The target is a homing endonuclease LAGLIDADG domain-containing protein from Bacteria candidate phyla.

Target sequence: MDQNKNWIKLIPIDIGHYLAGFADGEGSFNISMRKRESGLGWQLDPSFNVSQKDRTILALFKRYLGCGTLRQRKDGVTYYEVRDTSSLHNVVIPFFKRFQLLSASKKRNFSIFRRIIESMYRNEHSSYDGLKKILELREVLNEGKGRKRKYTISDLKHQRGILRDYTPNPLLSIERRGKI

Starting binder sequence: SNKESLKNFEELSDELFEVVEKGGSEEEIIEVAKKAKNKSVLEDLGELLAYVFPKYRELKEKIEKIKD

Co-folded model of the target and the binder:
Amino acid sequence: MDQNKNWIKLIPIDIGHYLAGFADGEGSFNISMRKRESGLGWQLDPSFNVSQKDRTILALFKRYLGCGTLRQRKDGVTYYEVRDTSSLHNVVIPFFKRFQLLSASKKRNFSIFRRIIESMYRNEHSSYDGLKKILELREVLNEGKGRKRKYTISDLKHQRGILRDYTPNPLLSIERRGKI
Amino acid sequence: SNKESLKNFEELSDELFEVVEKGGSEEEIIEVAKKAKNKSVLEDLGELLAYVFPKYRELKEKIEKIKD
Repeated sequence: MDQNKNWIKLIPIDIGHYLAGFADGEGSFNISMRKRESGLGWQLDPSFNVSQKDRTILALFKRYLGCGTLRQRKDGVTYYEVRDTSSLHNVVIPFFKRFQLLSASKKRNFSIFRRIIESMYRNEHSSYDGLKKILELREVLNEGKGRKRKYTISDLKHQRGILRDYTPNPLLSIERRGKI
Repeated sequence: SNKESLKNFEELSDELFEVVEKGGSEEEIIEVAKKAKNKSVLEDLGELLAYVFPKYRELKEKIEKIKD
């Protein structure tokens, strides 16, 4: 995204508020969690998405945010989705700071999501303590009721307990403390 | 109505926006629309065009007739 152009001012005010209203009704901010074989053993997959039968509305999101993709679920539901941390940090978050969500629940969830994305953008999830703090926020995102929450902060803590039964490699300890 | 139709619409909607924003002619817009794989995509492109770009709203009917 081109920070020097102040792209958000180029969005017509009616369209910006219209899209925010749509997201207030049909949008969601999600952090999914899956196992990985590298790093701390966990991958966080953030997303912002909007579900709608009308593909033209979804194309408006893609056009005016300048990022994201149109996708279809197995059940046939069509949606607009942004999944990369860079676009979430540099586009989605500034968009909703300018064109605010109005419902109390969406405002709260956006605030929590913003804190998670800012932390991920700074790569704070590469440490155990940083990942733990993000998962604490995730516990209250969407009141903890996200669909398909196969893994939670408990799974991180359980895995950490297993790792403490080993004598850690000194290089891994140094990497966690000092390597950027 | 399927993944192929959605992908076709997504690609053509991107191309349509690019053409229109560069001041493209009606002929250039029609050339984008002709790449639609089915009538449903054509109708959605026409609706998108008319909604976002009022000066091309009459072109919606031409686009929707491409696959008579």

All structures and binding outcomes described here are computed predictions, not measurements.

## Candidate 1

Replacing the binder's E with K at position 47, in helix 3, is predicted to improve binding. The glutamate sits close to the target's D54, which is also negative. Lysine forms a salt bridge with D54 and still rests against target T56, so exchanging repulsion for attraction probably explains the gain. This candidate becomes the parent, the design on which the next replacements are made.

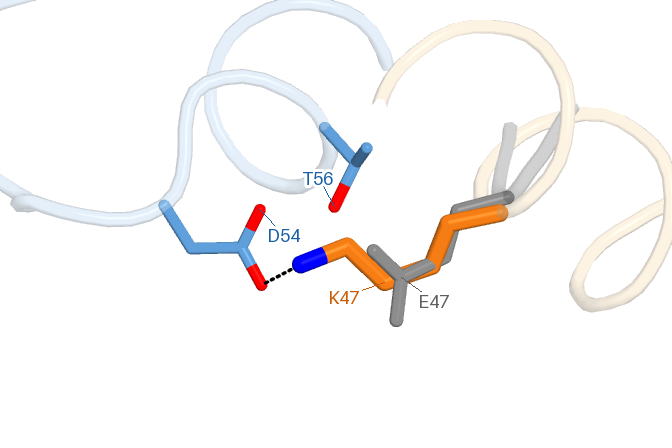
E to K at position 47 near target D54 and T56, with the old side chain gray, the new one orange and target residues blue. In every panel, a dashed line is a polar contact in that particular model; some don't hold up in repeat predictions, and the text doesn't count them.

## Candidate 2

With E to D at both positions 10 and 18 of helix 1, predicted affinity increases. The shorter D10 keeps its salt bridge with target K62, though it loses a hydrogen bond to the backbone of target L70. D18 gains a salt bridge with target R63, and the binder's D14 switches from K62 to R63. Gathering acids around that arginine may help, but neither replacement is tested alone. Both carry forward.

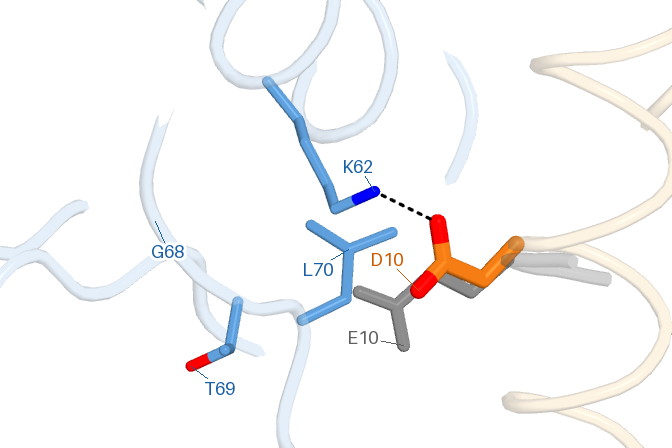
E to D at position 10, with target K62 and L70.

## Candidate 3

L to W at position 6 is predicted to weaken binding greatly. The leucine, in helix 1, nestles among target R55, L70, R71, Q72 and T78. Tryptophan loses touch with R71, and the binder's D10 stops packing against target K62. The large, rigid ring probably fits this site poorly, and the parent keeps L6.

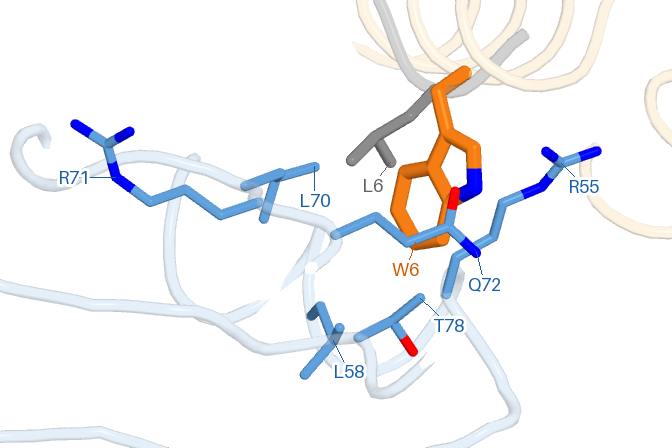
L to W at position 6, among target R55, L70, R71, Q72 and T78.

## Candidate 4

Predicted affinity falls with D to S at position 10 and D to E at position 18. Serine still touches target L70 but has no charge to pair with K62, and E18 gives up the salt bridge to target R63. The binder's D14 returns to K62, which apparently does not make up for these losses. The parent stands.

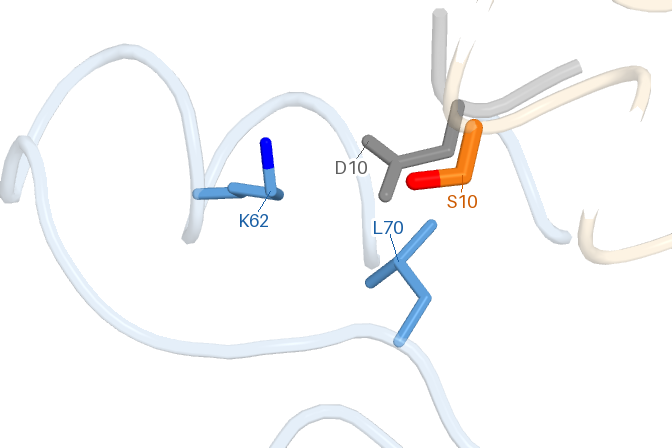
D to S at position 10, beside target K62 and L70.

## Candidate 5

Here D to I at position 14 joins V to E at position 41, and the pair is predicted to impair binding. Isoleucine only grazes target K62 and cannot reproduce the aspartate's salt bridge with R63. In helix 3, E41 remains as marginal to target R55 as the valine is. The candidate thus appears to lose one charge pair without gaining another, and it is set aside.

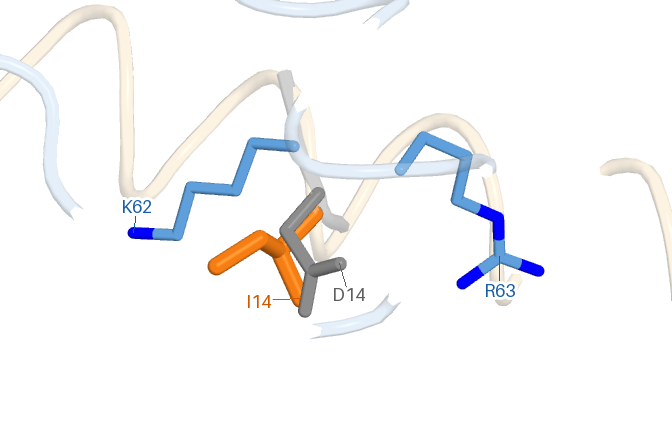
D to I at position 14, near target K62 and R63.

## Candidate 6

F to K at position 17, with E to F at position 21, makes predicted affinity fall sharply. In the parent, F17 lies against target L60, R63 and Y64, while E21 pairs with R63. The candidate cannot be placed reliably on the target, so its contacts are unknown. Removing a ring and an acid while adding positive charge near an arginine is a plausible cause. Neither replacement is kept.

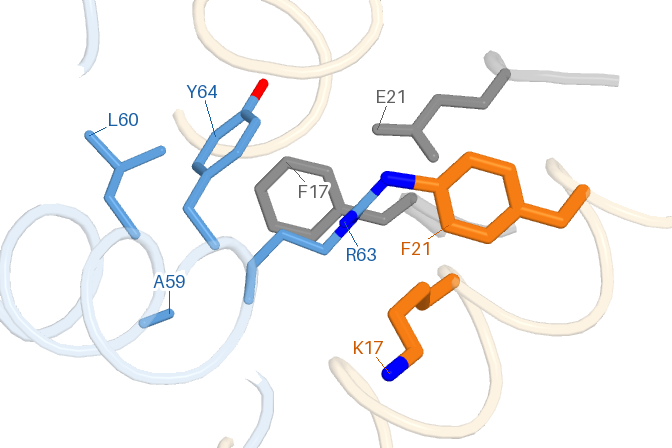
F to K at position 17 and E to F at position 21, with target L60, R63 and Y64.

## Candidate 7

Combining E to S at position 21 with K to E at position 47 is predicted to impair binding severely. S21 only brushes target R63, which also loses its salt bridge with the binder's D14. E47 has little of the lysine's contact with target T56 and returns negative charge to the neighborhood of D54. Both changes could contribute, and the parent is retained.

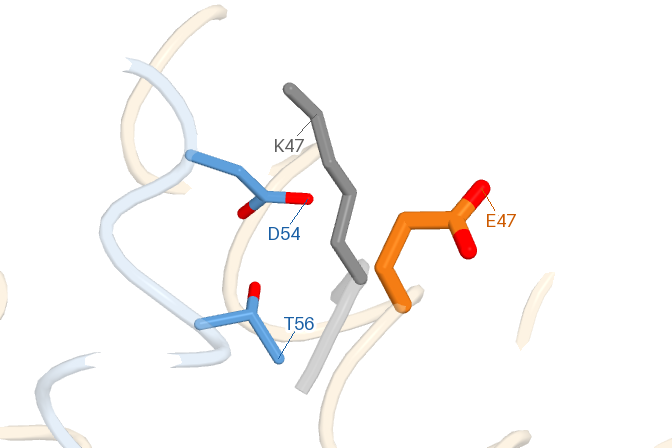
K to E at position 47, near target D54 and T56.

## Candidate 8

Predicted affinity rises with E to K at position 11 and Y to F at position 51. Position 11 has no lasting target contact in either form. In helix 3, the ring at position 51 shifts from target T56 to target Y18 and L60. Shedding the hydroxyl may suit this largely nonpolar patch, although an indirect effect of K11 cannot be excluded. This is the new parent.

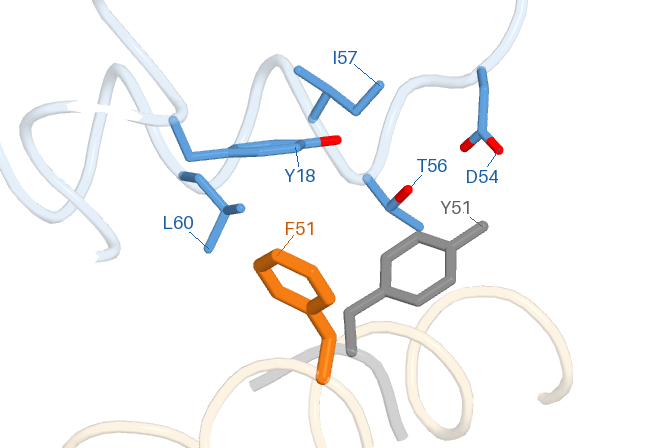
Y to F at position 51, with target Y18, T56 and L60.

## Candidate 9

Helix 1 receives S to V at position 5, L to A at position 6, F to Q at position 17 and E to H at position 21. Predicted affinity decreases steeply, and no dependable bound arrangement emerges. The parent uses these residues to hydrogen bond with target R55, fill the site beside L70, and both cover and pair with R63. Disturbing both ends of the helix may remove too much support. All are discarded.

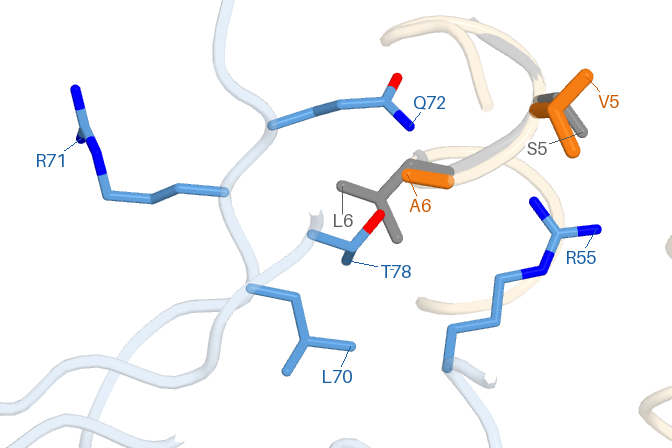
L to A at position 6 and S to V at position 5, laid onto the earlier design's pose beside target R55, L70 and Q72.

## Candidate 10

F to T at position 17 and F to L at position 51 are together predicted to weaken binding substantially. T17 still touches target R63, but offers much less surface than a phenyl ring. L51 only skims target T56 and L60, whereas F51 sits against target Y18 and L60. Poorer nonpolar coverage is a likely explanation, and both phenylalanines stay in the parent.

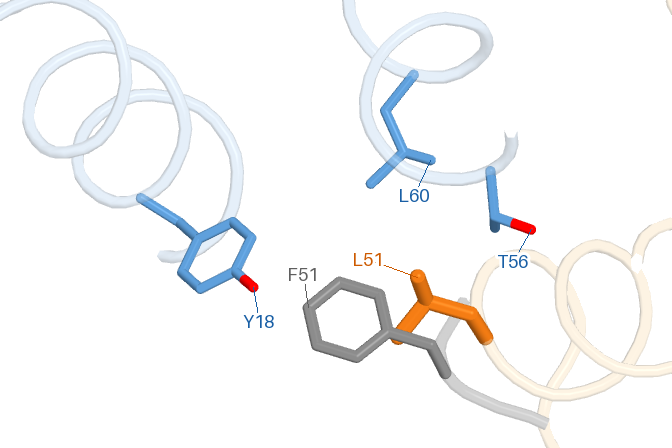
F to L at position 51, near target Y18, T56 and L60.

## Candidate 11

The replacements L to I at position 48 and Y to H at position 56 are predicted to strengthen binding. The binder's residue 56 lies in a loop with no persistent target contact. In helix 3, position 48 trades target L60 for T56, while the binder's F17 regains contact with target L60 and Y64. The differently branched isoleucine may let the helices settle more snugly, though its effect is not isolated. Both replacements enter the parent.

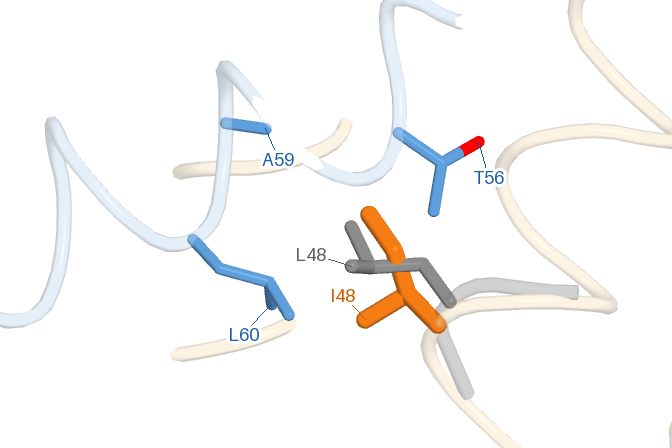
L to I at position 48, with target T56, A59 and L60.

## Candidate 12

This candidate carries K to N at position 3, F to Q at position 9, D to M at position 10 and V to Y at position 41. Predicted affinity falls a long way. F9 spans target R55, T56, A59 and L70, whereas the polar Q9 holds none of them. M10 adds contact with A59 but forfeits the K62 salt bridge. N3 still hydrogen bonds to target Q72 and Y41 leans on R55, but these seem too little to offset the losses. The parent is unchanged.

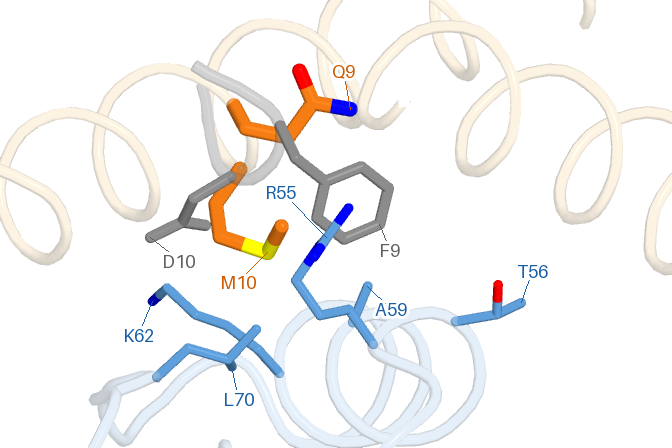
D to M at position 10 and F to Q at position 9, with target R55, T56, A59, K62 and L70.

## Candidate 13

N to E at position 2 leaves predicted affinity essentially unchanged. At the start of helix 1, glutamate hydrogen bonds to target Q72, which asparagine scarcely reaches. A bond at the interface edge may gain little because water competes for the same groups. The parent keeps N2.

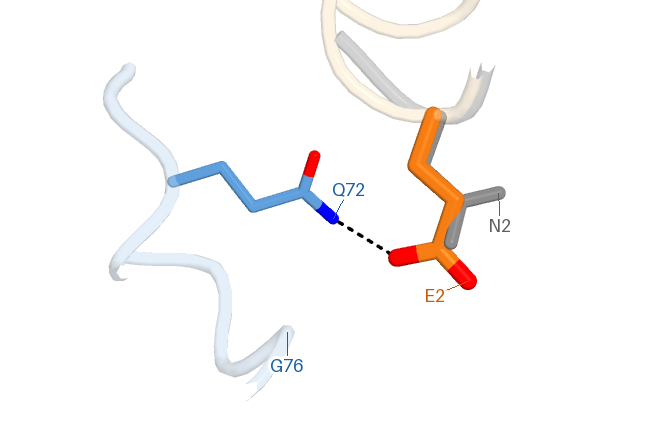
N to E at position 2, near target Q72 and G76.

## Candidate 14

N to E at position 2 returns with N to D at position 38, L to A at position 42 and F to M at position 51. Predicted affinity increases. E2 again bonds to target Q72, while positions 38 and 42 make no sustained target contact. The flexible M51 leaves target Y18 to lie across T56, I57 and L60, and the binder's V52 also meets L60, although K47 loses its salt bridge with target D54. Since E2 alone makes no clear difference, the methionine's fit is a plausible but unproven explanation. The whole set carries forward.

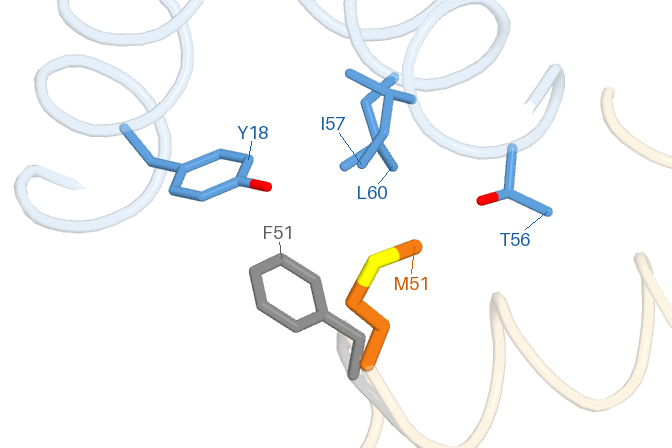
F to M at position 51, with target Y18, T56, I57 and L60.

## Candidate 15

K to E at position 47 plus M to Y at position 51 is predicted to impair binding. These restore the starting residues. E47 makes only slight contact with target T56, and Y51 keeps L60 but loses T56 and I57. The binder's F9 also leaves T56, so thinner packing around that threonine may be responsible. The parent stays.

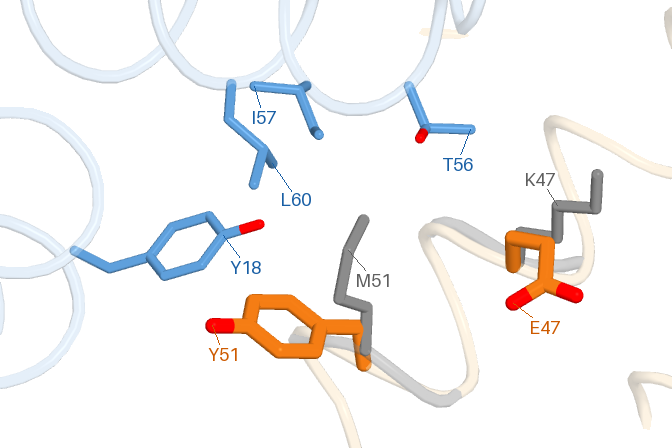
M to Y at position 51 and K to E at position 47, near target T56, I57 and L60.

## Candidate 16

With D to L at position 14 and D to N at position 44, predicted affinity decreases. L14 touches target R63 without pairing with its charge, and the binder's D18 loses its salt bridge there too. In helix 3, N44 avoids repulsion from target D54 but reduces a salt bridge with R55 to a hydrogen bond. The lost charge pairs seem to outweigh that relief, and neither replacement is adopted.

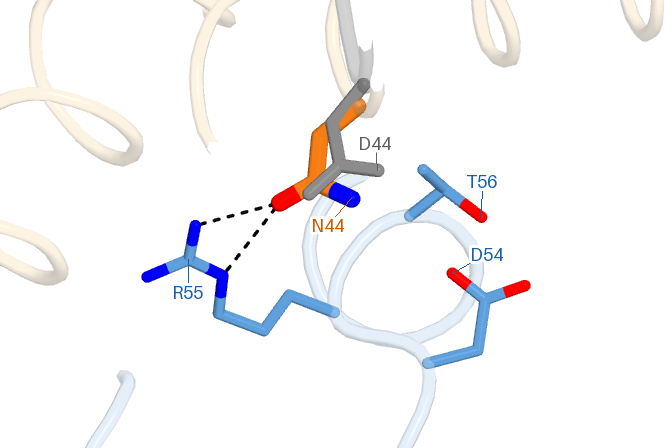
D to N at position 44, with target D54, R55 and T56.

## What the target favors

Candidate 14 is the best design overall, and its predicted binding is far stronger than that of the starting binder.

Final binder sequence: SEKESLKNFDKLSDELFDVVEKGGSEEEIIEVAKKAKDKSVAEDLGKILAMVFPKHRELKEKIEKIKD

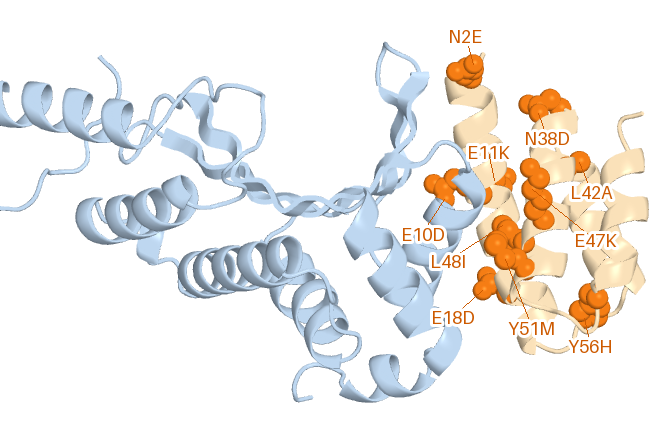
The final complex, with the target pale blue, the binder pale orange and side chains that differ from the start as orange spheres.

The predictions favor a nonpolar center formed by binder helices 1 and 3. In helix 1, that means leucine at position 6 beside target L70, and phenylalanines at 9 and 17 covering target A59 and L60, respectively. In helix 3, I48, M51 and V52 together cover target T56, I57 and L60.

Around this center, they favor acids facing the target's basic residues: binder D10 for K62, D14, D18 and E21 for R63, and D44 for R55, which also hydrogen bonds to binder S5 and S40. Position 47, near target D54 and T56, does better with lysine than glutamate, even though its salt bridge does not persist.

The predictions argue against tryptophan at position 6 and glutamate at 47. On the less direct evidence of combined replacements, they also disfavor polar residues at 9 or 17, leucine or tyrosine at 51, and neutral side chains in place of the acids that pair with target R55, K62 and R63.